Q: What is the target, and where does the binder sit on it?

A: It is an NTP pyrophosphohydrolase MazG-like domain-containing protein, possibly just one domain of it. The binder, an 84-residue minibinder, lies against a mostly helical site that mixes hydrophobic side chains with polar and charged ones. Structures and outcomes here are all computed, so every statement about binding is a prediction rather than a measurement.

Q: These are the sequences.

Target: MTGNEYQKLADRTRSVPDSQKEDMLRHAVFGLSSESGEVSGILQKIYQGHEFDKEHFKKELGDCMWMIAEACTALEITMDDVMETNIEKLKKRFPDGFSIEKSLHRQEGDV

Starting binder: NRVEDALDNVNDALDDIFDAAEDMAKSSGLEDDFYDYLDSGGDGAIFHSFAEKAIKKAKKSDFIDYLSAGIDLVSKGADLLDAQ

A model of the two together, with the target as the first chain:
């Protein structure tokens, strides 16, 4: 499933009318910040020696994805555009070693 | 180890979200509002007030950078799920 396909499906669950895009964007921006705080809290528990609550962590990542998709809809951009921007940033940050092809080749046949 | 590396990567992604919010504040003239949020210890109501102003003042590119950091968080989080 592509980011654009996810964005269309996520929009089907939206209860805010299209005429209120500022409310959509505000909800998404605040929501993403709130969900990232939940992720941070789960990491704190891991550092404290608690078990990794995998089901809760997976749910929080899904909520982050939904908030990102909602914000993209409100801004009239696509998730693929945002993903492209992210990849460009990662290439600048790790210019020597970052490669999706290299990562895929390192599954089992690593030298 | 893989779990420790994955945890570090998630923390880096959380830092990137923070940096993107700070950059948005700087470009929008909301720096004081953002630092008030930090001084409050991360009060959600103060962040909400910042977000309301940022929506009206920030550039589309600032939001794209913020959302890009969110994508990275999800990606690194998935790596942590696989590493455990």
């Amino acid at each position: 499933m592509t980011g654009n396909e996810y964005q269309k499906l996520a929009d089907r669950t939206r209860s805010v009318p299209d005429s209120q895009k500022e409310d959509m964007l505000r909800h998404a921006v605040f929501g993403l910040s709130s969900e990232s705080g939940e992720v941070s809290g789960i990491l704190q528990k891991i550092y404290q020696g608690h078990e990794f609550d995998k089901e809760h962590f997976k749910k929080e990542l899904g909520d982050c994805m939904w908030m990102i998709a909602e914000a993209c809809t409100a801004l009239e951009i696509t998730m693929d555009d945002v993903m492209e921007t992210n990849i460009e940033k990662l290439k600048k940050r790790f210019p020597d070693g970052f490669s999706i092809e290299k990562s895929l080749h390192r599954q089992e046949g690593d030298v | 180890n893989r779990v420790e590396d994955a945890l570090d990567n998630v923390n880096d992604a959380l830092d990137d979200i923070f940096d993107a919010a700070e950059d948005m504040a700087k470009s929008s003239g909301l720096e004081d509002d953002f630092y008030d949020y930090l001084d409050s210890g991360g009060d959600g109501a103060i962040f909400h007030s910042f977000a309301e102003k940022a929506i009206k003042k920030a550039k589309k590119s600032d939001f794209i950078d913020y959302l890009s950091a969110g994508i990275d968080l999800v990606s690194k989080g998935a790596d942590l799920l696989d590493a455990q």

Each variant carries binder mutations made on the template, meaning the best design so far, and is compared with it. What does I55S+G77L do?

A: Predicted binding is much weaker, with no reliable bound structure. In the template, I55 on helix 3 rests against target E22, L25 and R26, while G77 on helix 4 just grazes target F57 and L61. Serine gives up hydrophobic surface and leucine may not fit where glycine sits, so either could be responsible.

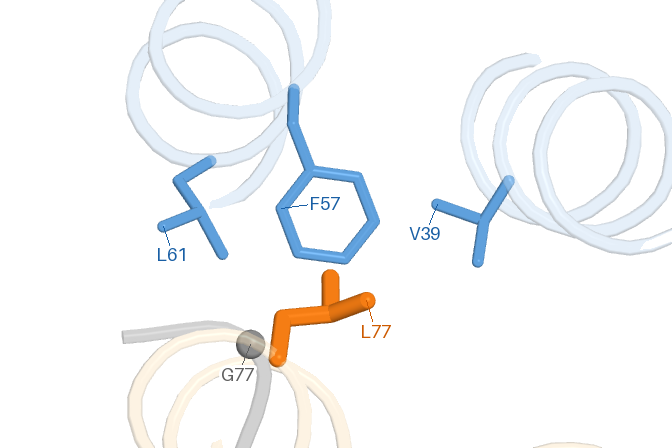
G77L beside target V39, F57 and L61, with the old side chain gray, the new one orange and target residues blue. Throughout, dashed lines are the polar contacts of just the one model drawn; the text goes by what most predictions agree on, which may be fewer bonds.

Q: What about L7Y+K56E?

A: Predicted binding is about the same, so the template stays. On helix 1, Y7 keeps leucine's contact with target I46 and also packs against target L43, hydrogen-bonding to its backbone. On helix 3, K56 has no steady partner, but E56 puts a negative charge near target E22. A gain and a repulsion may cancel.

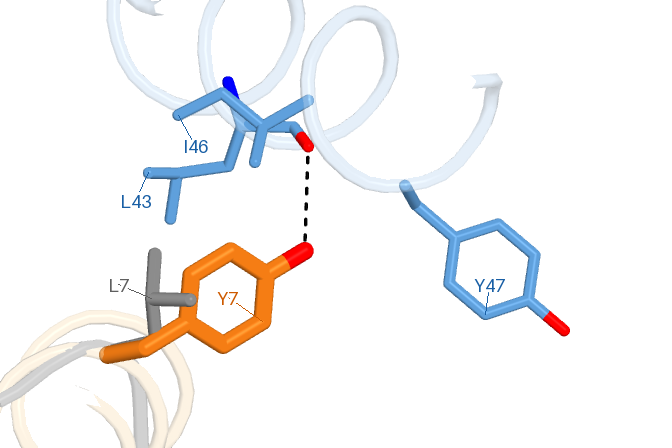
L7Y with target L43, I46 and Y47.

Q: And F47Y+Y66D?

A: This variant is predicted to bind far more weakly, and its placement is uncertain. Binder F47, on helix 3, normally lies against target F30 and S33. Y66, on helix 4, covers target V29 and L32 and hydrogen-bonds to the backbone of V29 and S33. An added hydroxyl may crowd the first spot, and aspartate probably suits the second, hydrophobic one poorly.

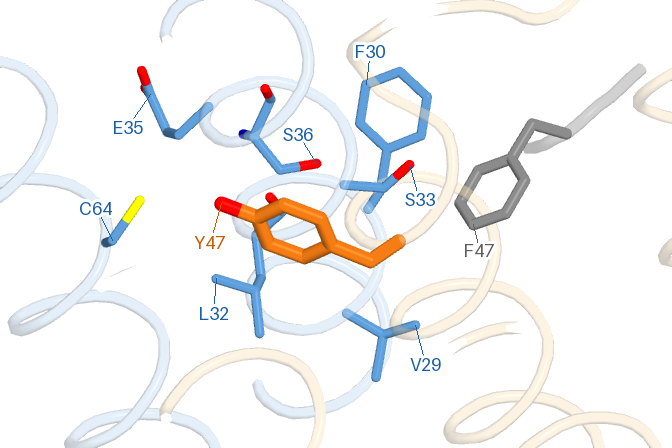
F47Y laid onto the template's pose, near target V29, F30, L32 and S33.

Q: How does G77F+Q84D fare?

A: Much weaker binding is predicted, without a trustworthy pose. Phenylalanine adds a large ring where G77 faces target F57 and L61. Aspartate replaces Q84, a binder loop residue resting on target F52, with a shorter, charged side chain. Crowding at 77 is plausible but not isolated.

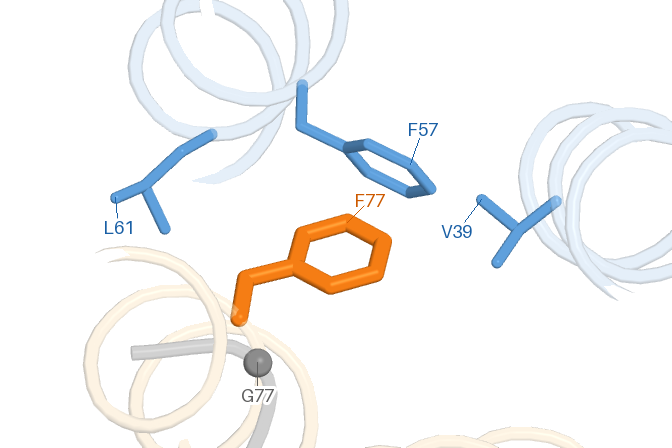
G77F with target V39, F57 and L61.

Q: What happens with V10Y+Y66W?

A: Predicted binding is weaker. Y10, on helix 1, keeps valine's contact with target L43 and reaches V39 too. W66 still covers target V29 and L32, but without tyrosine's hydroxyl the backbone hydrogen bonds vanish. Binder L14 also leaves target S36 and S40. These losses seem to outweigh gains such as a salt bridge from binder E52 to target R26.

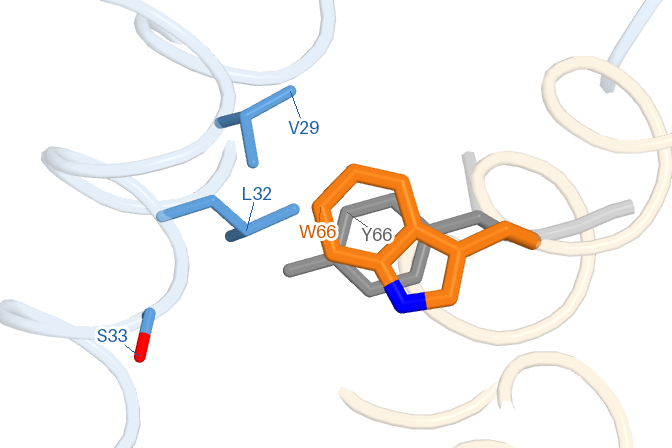
Y66W with target V29, L32 and S33.

Q: What does I55F+F63S give?

A: It gives weaker predicted binding. F55 keeps target L25 and reaches V29, but drops E22 and R26. On helix 4, F63 spans target L25, V29 and L75, whereas S63 only brushes L75. The new ring apparently cannot replace the one removed from this hydrophobic patch.

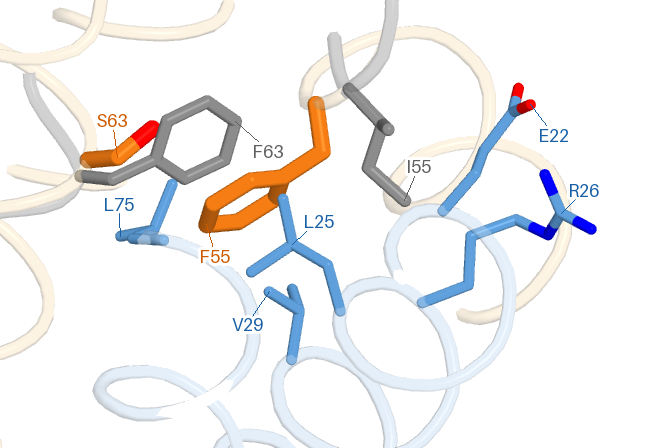
I55F and F63S with target E22, L25, R26, V29 and L75.

Q: And E52D+Y66R?

A: Predicted binding is far weaker, and no dependable complex emerges. Aspartate shortens E52, which leans on target R26 from helix 3. Arginine brings a charge to the site Y66 holds beside target V29 and L32. Every replacement of Y66 so far accompanies a predicted loss, suggesting that both ring and hydroxyl matter, though none comes alone.

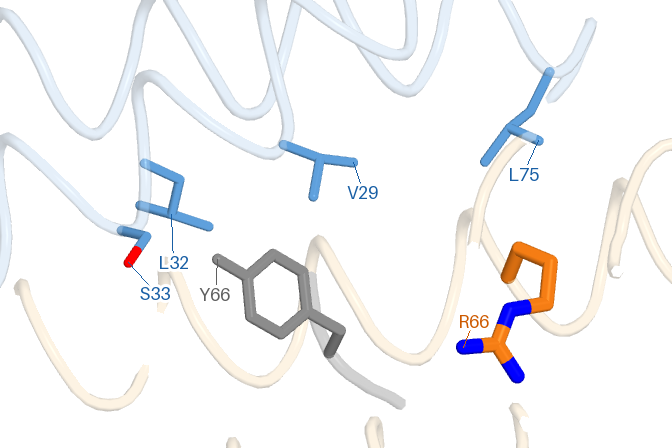
Y66R laid onto the template's pose, near target V29, L32, S33 and L75.

Q: How about I55N+L81Q?

A: Binding is predicted to be weaker. N55 retains target L25 and R26 but not E22. L81, late in helix 4, nestles among target F52, K54, F57 and K58, while Q81 keeps only K54, adding hydrogen bonds to it. Binder Y66 also loses its bonds to the target backbone. The new polar contacts seem a poor trade.

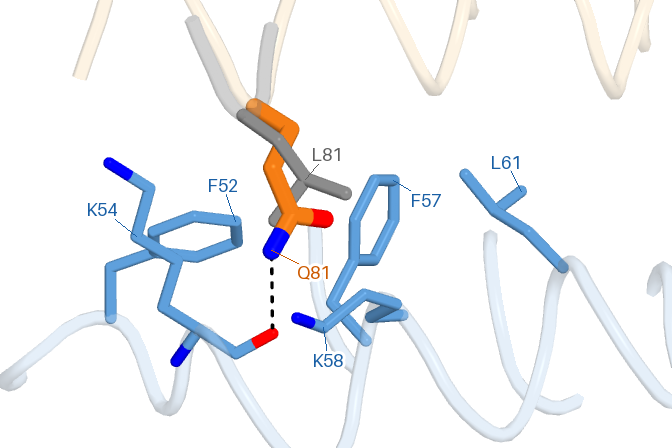
L81Q with target F52, K54, F57, K58 and L61.

Q: What comes of L14N+L81D?

A: Weaker binding is the prediction. On helix 1, L14 packs against target S36 and S40, and N14 hydrogen-bonds to them. D81 stays by target K54 and K58 but abandons F52 and F57, and binder S68 loses a hydrogen bond to target N86. As with glutamine, a polar residue at 81 leaves the aromatic rings uncovered, which may be the cost.

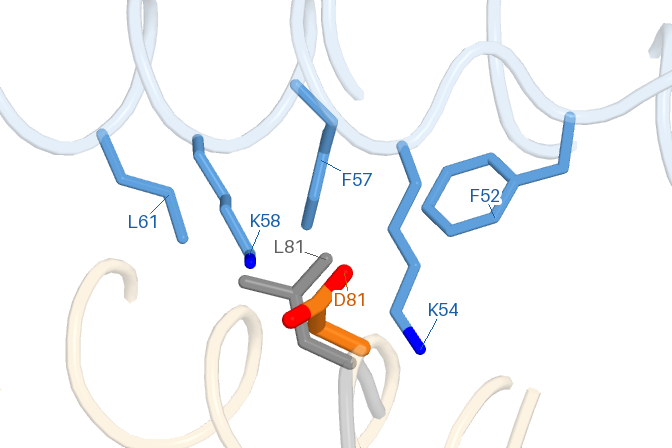
L81D with target F52, K54, F57, K58 and L61.

Q: What about L73V+G77R?

A: Predicted binding is much weaker, with the binder's position unresolved. Valine shortens L73, which touches target S36 from helix 4, and arginine puts a long, charged chain in place of G77. Target glutamates lie nearby, but there may simply be too little room.

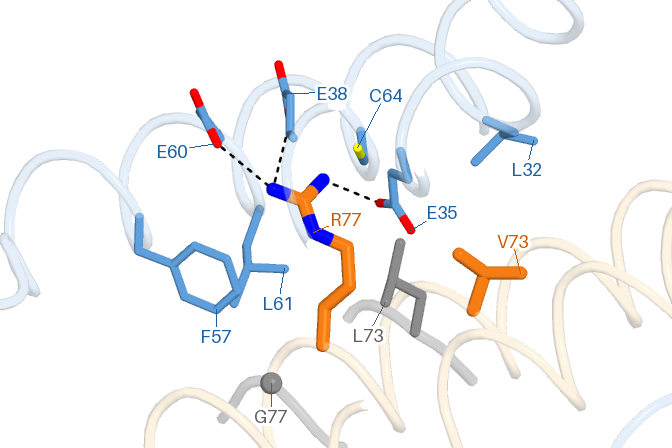
G77R and L73V among target L32, E35, E38, F57, E60 and L61.

Q: And L7A+A78L?

A: Predicted binding is essentially unchanged, and neither mutation is kept. A7 gives up target I46 for packing and a backbone hydrogen bond with target Y47. On helix 4, L78 packs against target L61, which alanine hardly reaches. Meanwhile binder K60 stops packing on target L75, so gains and losses may balance.

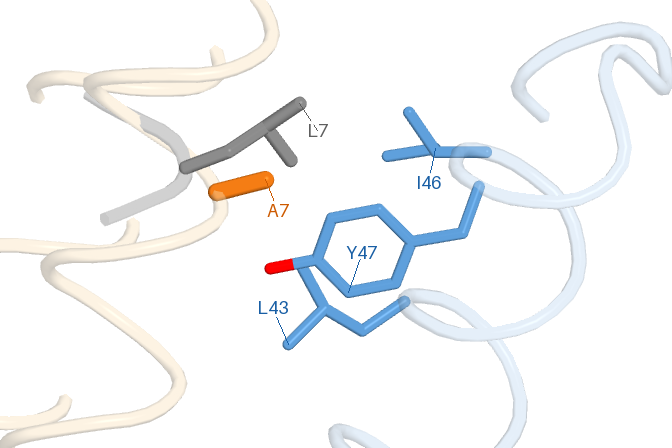
L7A with target L43, I46 and Y47.

Q: How does H48E+I55S turn out?

A: Predicted binding is stronger, and this variant becomes the template. On helix 3, H48 hydrogen-bonds to target R26, whereas E48 forms a salt bridge with it and still touches target F30. S55 keeps target L25 and R26 but loses E22, and binder A51 gains target V29. The charge pair is a likely contributor, though not isolated. Serine is tolerated here, which points to G77L as the trouble in I55S+G77L.

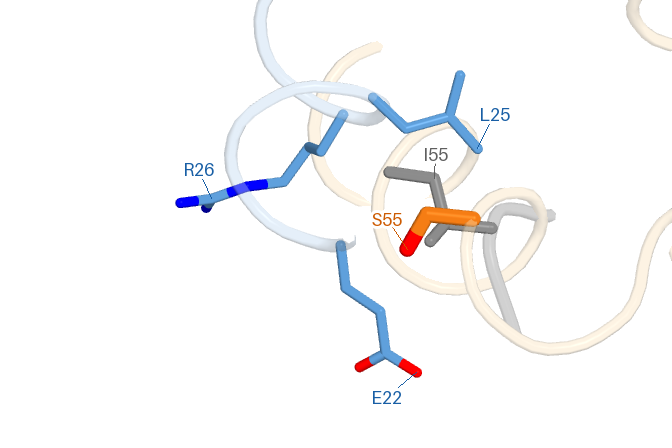
I55S with target E22, L25 and R26.

Q: What does G77K+L81F do?

A: The prediction is far weaker binding, with no credible docked structure. Phenylalanine enlarges L81 beside target F52 and F57, and lysine fills the space next to G77. Hydrophobic, aromatic and positive replacements at 77 all share this outcome, suggesting that size is the problem.

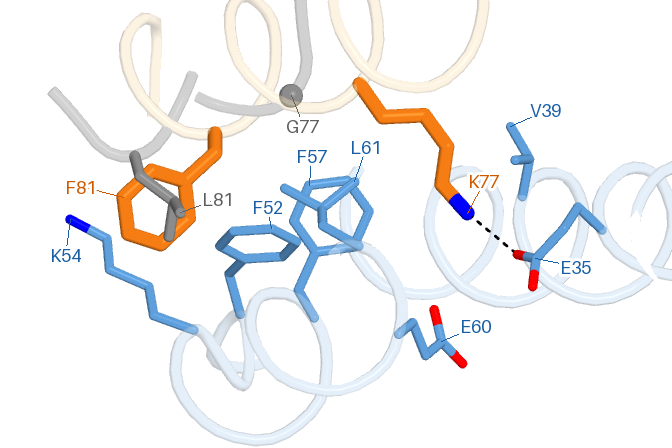
L81F and G77K among target E35, V39, F52, K54, F57 and L61.

Q: What about S55V+A78L?

A: Stronger binding is predicted, so both mutations join H48E in the template. V55 meets target L25 and R26 as serine does, but with a nonpolar surface, and L78 again reaches target L61. Salt bridges appear from binder D12 to target R93 and binder K56 to target E22. Since A78L brings no net gain alongside L7A, the credit cannot be assigned cleanly.

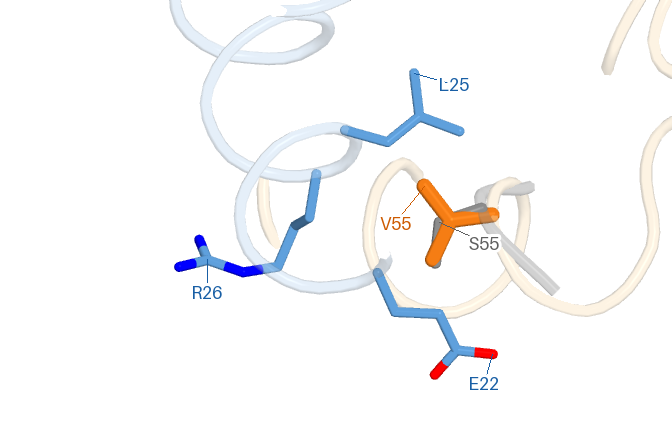
S55V with target E22, L25 and R26.

Q: And N11S+I71V?

A: Predicted binding holds about level, leaving the template in place. On helix 1, S11 loses asparagine's hydrogen bond to target Y47. On helix 4, V71 keeps target I68 and N86 but no longer reaches M83. Binder D12 loses its salt bridge as well. These contacts appear dispensable.

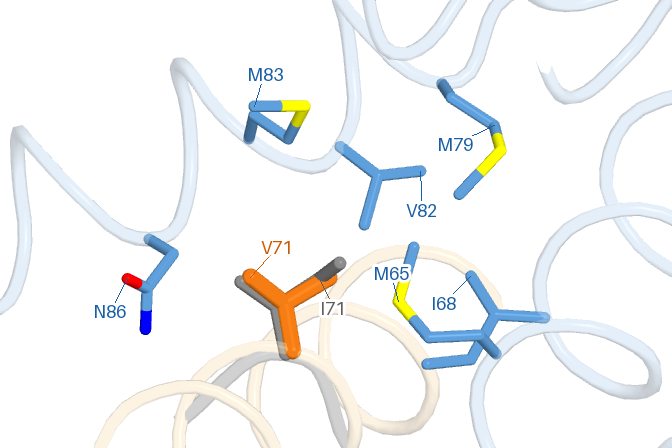
I71V with target I68, V82, M83 and N86.

Q: How does S68G+L78M compare?

A: It is predicted to bind more weakly. On helix 4, S68 packs against target N86 and hydrogen-bonds to it through its backbone, whereas G68 hardly touches it. M78 only skims target L61, and the salt bridges of binder D12 and K56 disappear. Looser packing may explain the drop, and glycine can also destabilize a helix.

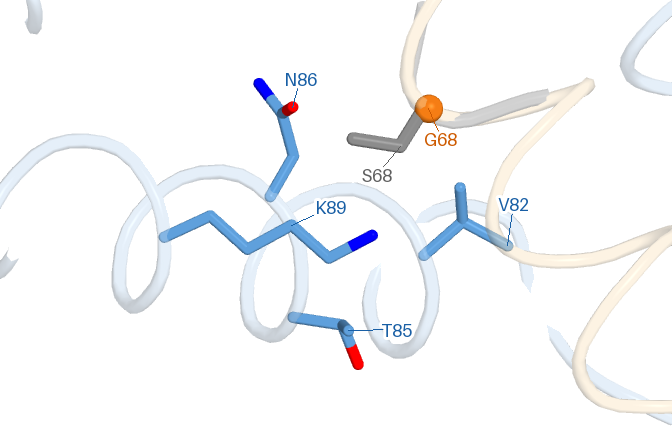
S68G with target V82, T85, N86 and K89.

Q: What happens with N11S+S49K?

A: There is little change in predicted binding, so the template stands. S11 again gives up the hydrogen bond to target Y47, which supports that bond being optional. Position 49, on helix 3, has no lasting target contact as either serine or lysine.

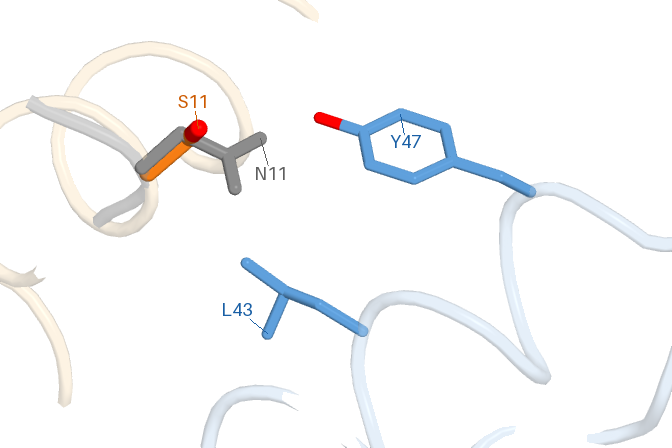
N11S with target L43 and Y47.

Q: What about A25G+A54I?

A: Predicted binding is much the same, and the variant is set aside. Position 25, on helix 1, has no steady target contact before or after. On helix 3, A54 has none either, and I54 merely grazes target V29. Binder D72 gains a salt bridge to target K89 while those of binder D12 and K56 go, with little apparent effect.

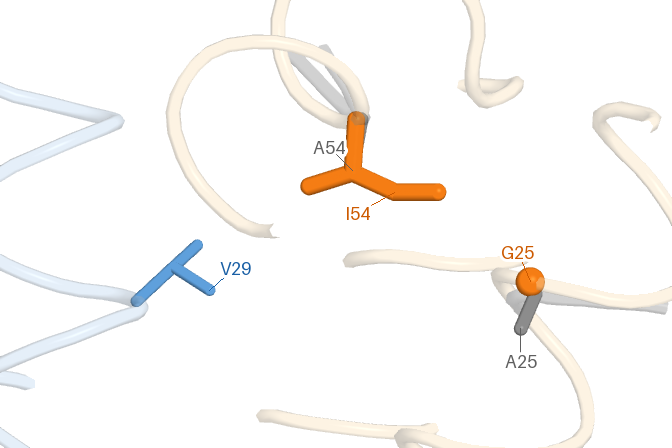
A54I and A25G, with target V29.

Q: And N11E+I71V?

A: The prediction shows no real change in binding, and neither mutation is adopted. E11 preserves the hydrogen bond to target Y47 and packs against it and target L43. V71 this time retains all of isoleucine's partners, target I68, M83 and N86. Both positions seem tolerant.

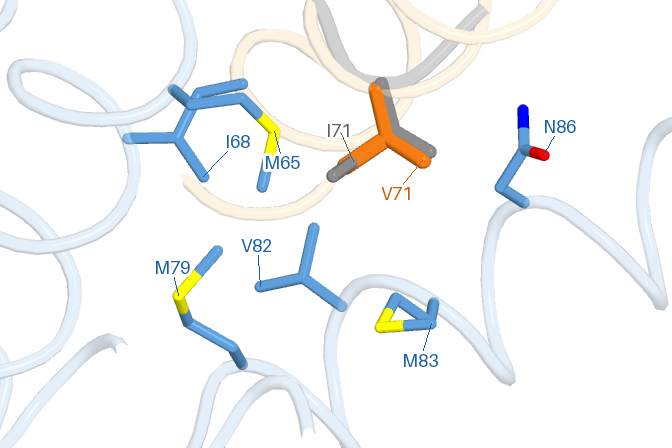
I71V with target I68, V82, M83 and N86.

Q: Which design is best overall?

A: The template carrying H48E+I55V+A78L, relative to the start. Its predicted binding is stronger than the starting binder's, and its interface is modelled with confidence.

Final binder: NRVEDALDNVNDALDDIFDAAEDMAKSSGLEDDFYDYLDSGGDGAIFESFAEKAVKKAKKSDFIDYLSAGIDLVSKGLDLLDAQ

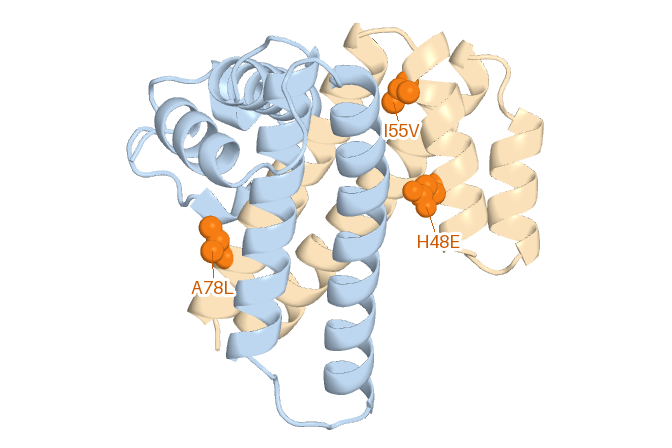
The whole final complex, with the target pale blue, the binder pale orange and side chains that differ from the start as orange spheres.

Q: What does this target want from a binder?

A: The predictions favor a largely hydrophobic helix 4, though mutations always come in pairs, so single-position preferences are inferences. Binder F63 and Y66 cover the target patch around L25, V29 and L32, with the tyrosine also bonding to the backbone. I64, L67 and I71 pack around target I68, I77, V82 and M83, and S68 meets target N86. L78 reaches target L61, while L80 and L81 cover target F52 and F57.

On helix 3, the predictions favor phenylalanine at 47 against target F30, glutamate at 48 opposite target R26, and a compact nonpolar residue such as valine at 55. Helix 1 adds packing through V10 and L14. Binder positions 7, 11, 25, 49 and 54 tolerate the changes tried, as does valine at 71.

Above all, the predictions argue against bulky side chains in place of binder G77 and against replacing Y66. They also disfavor polar residues at 63 or 81 and glycine at 68, and suggest that extra hydrogen bonds do not repay lost hydrophobic packing.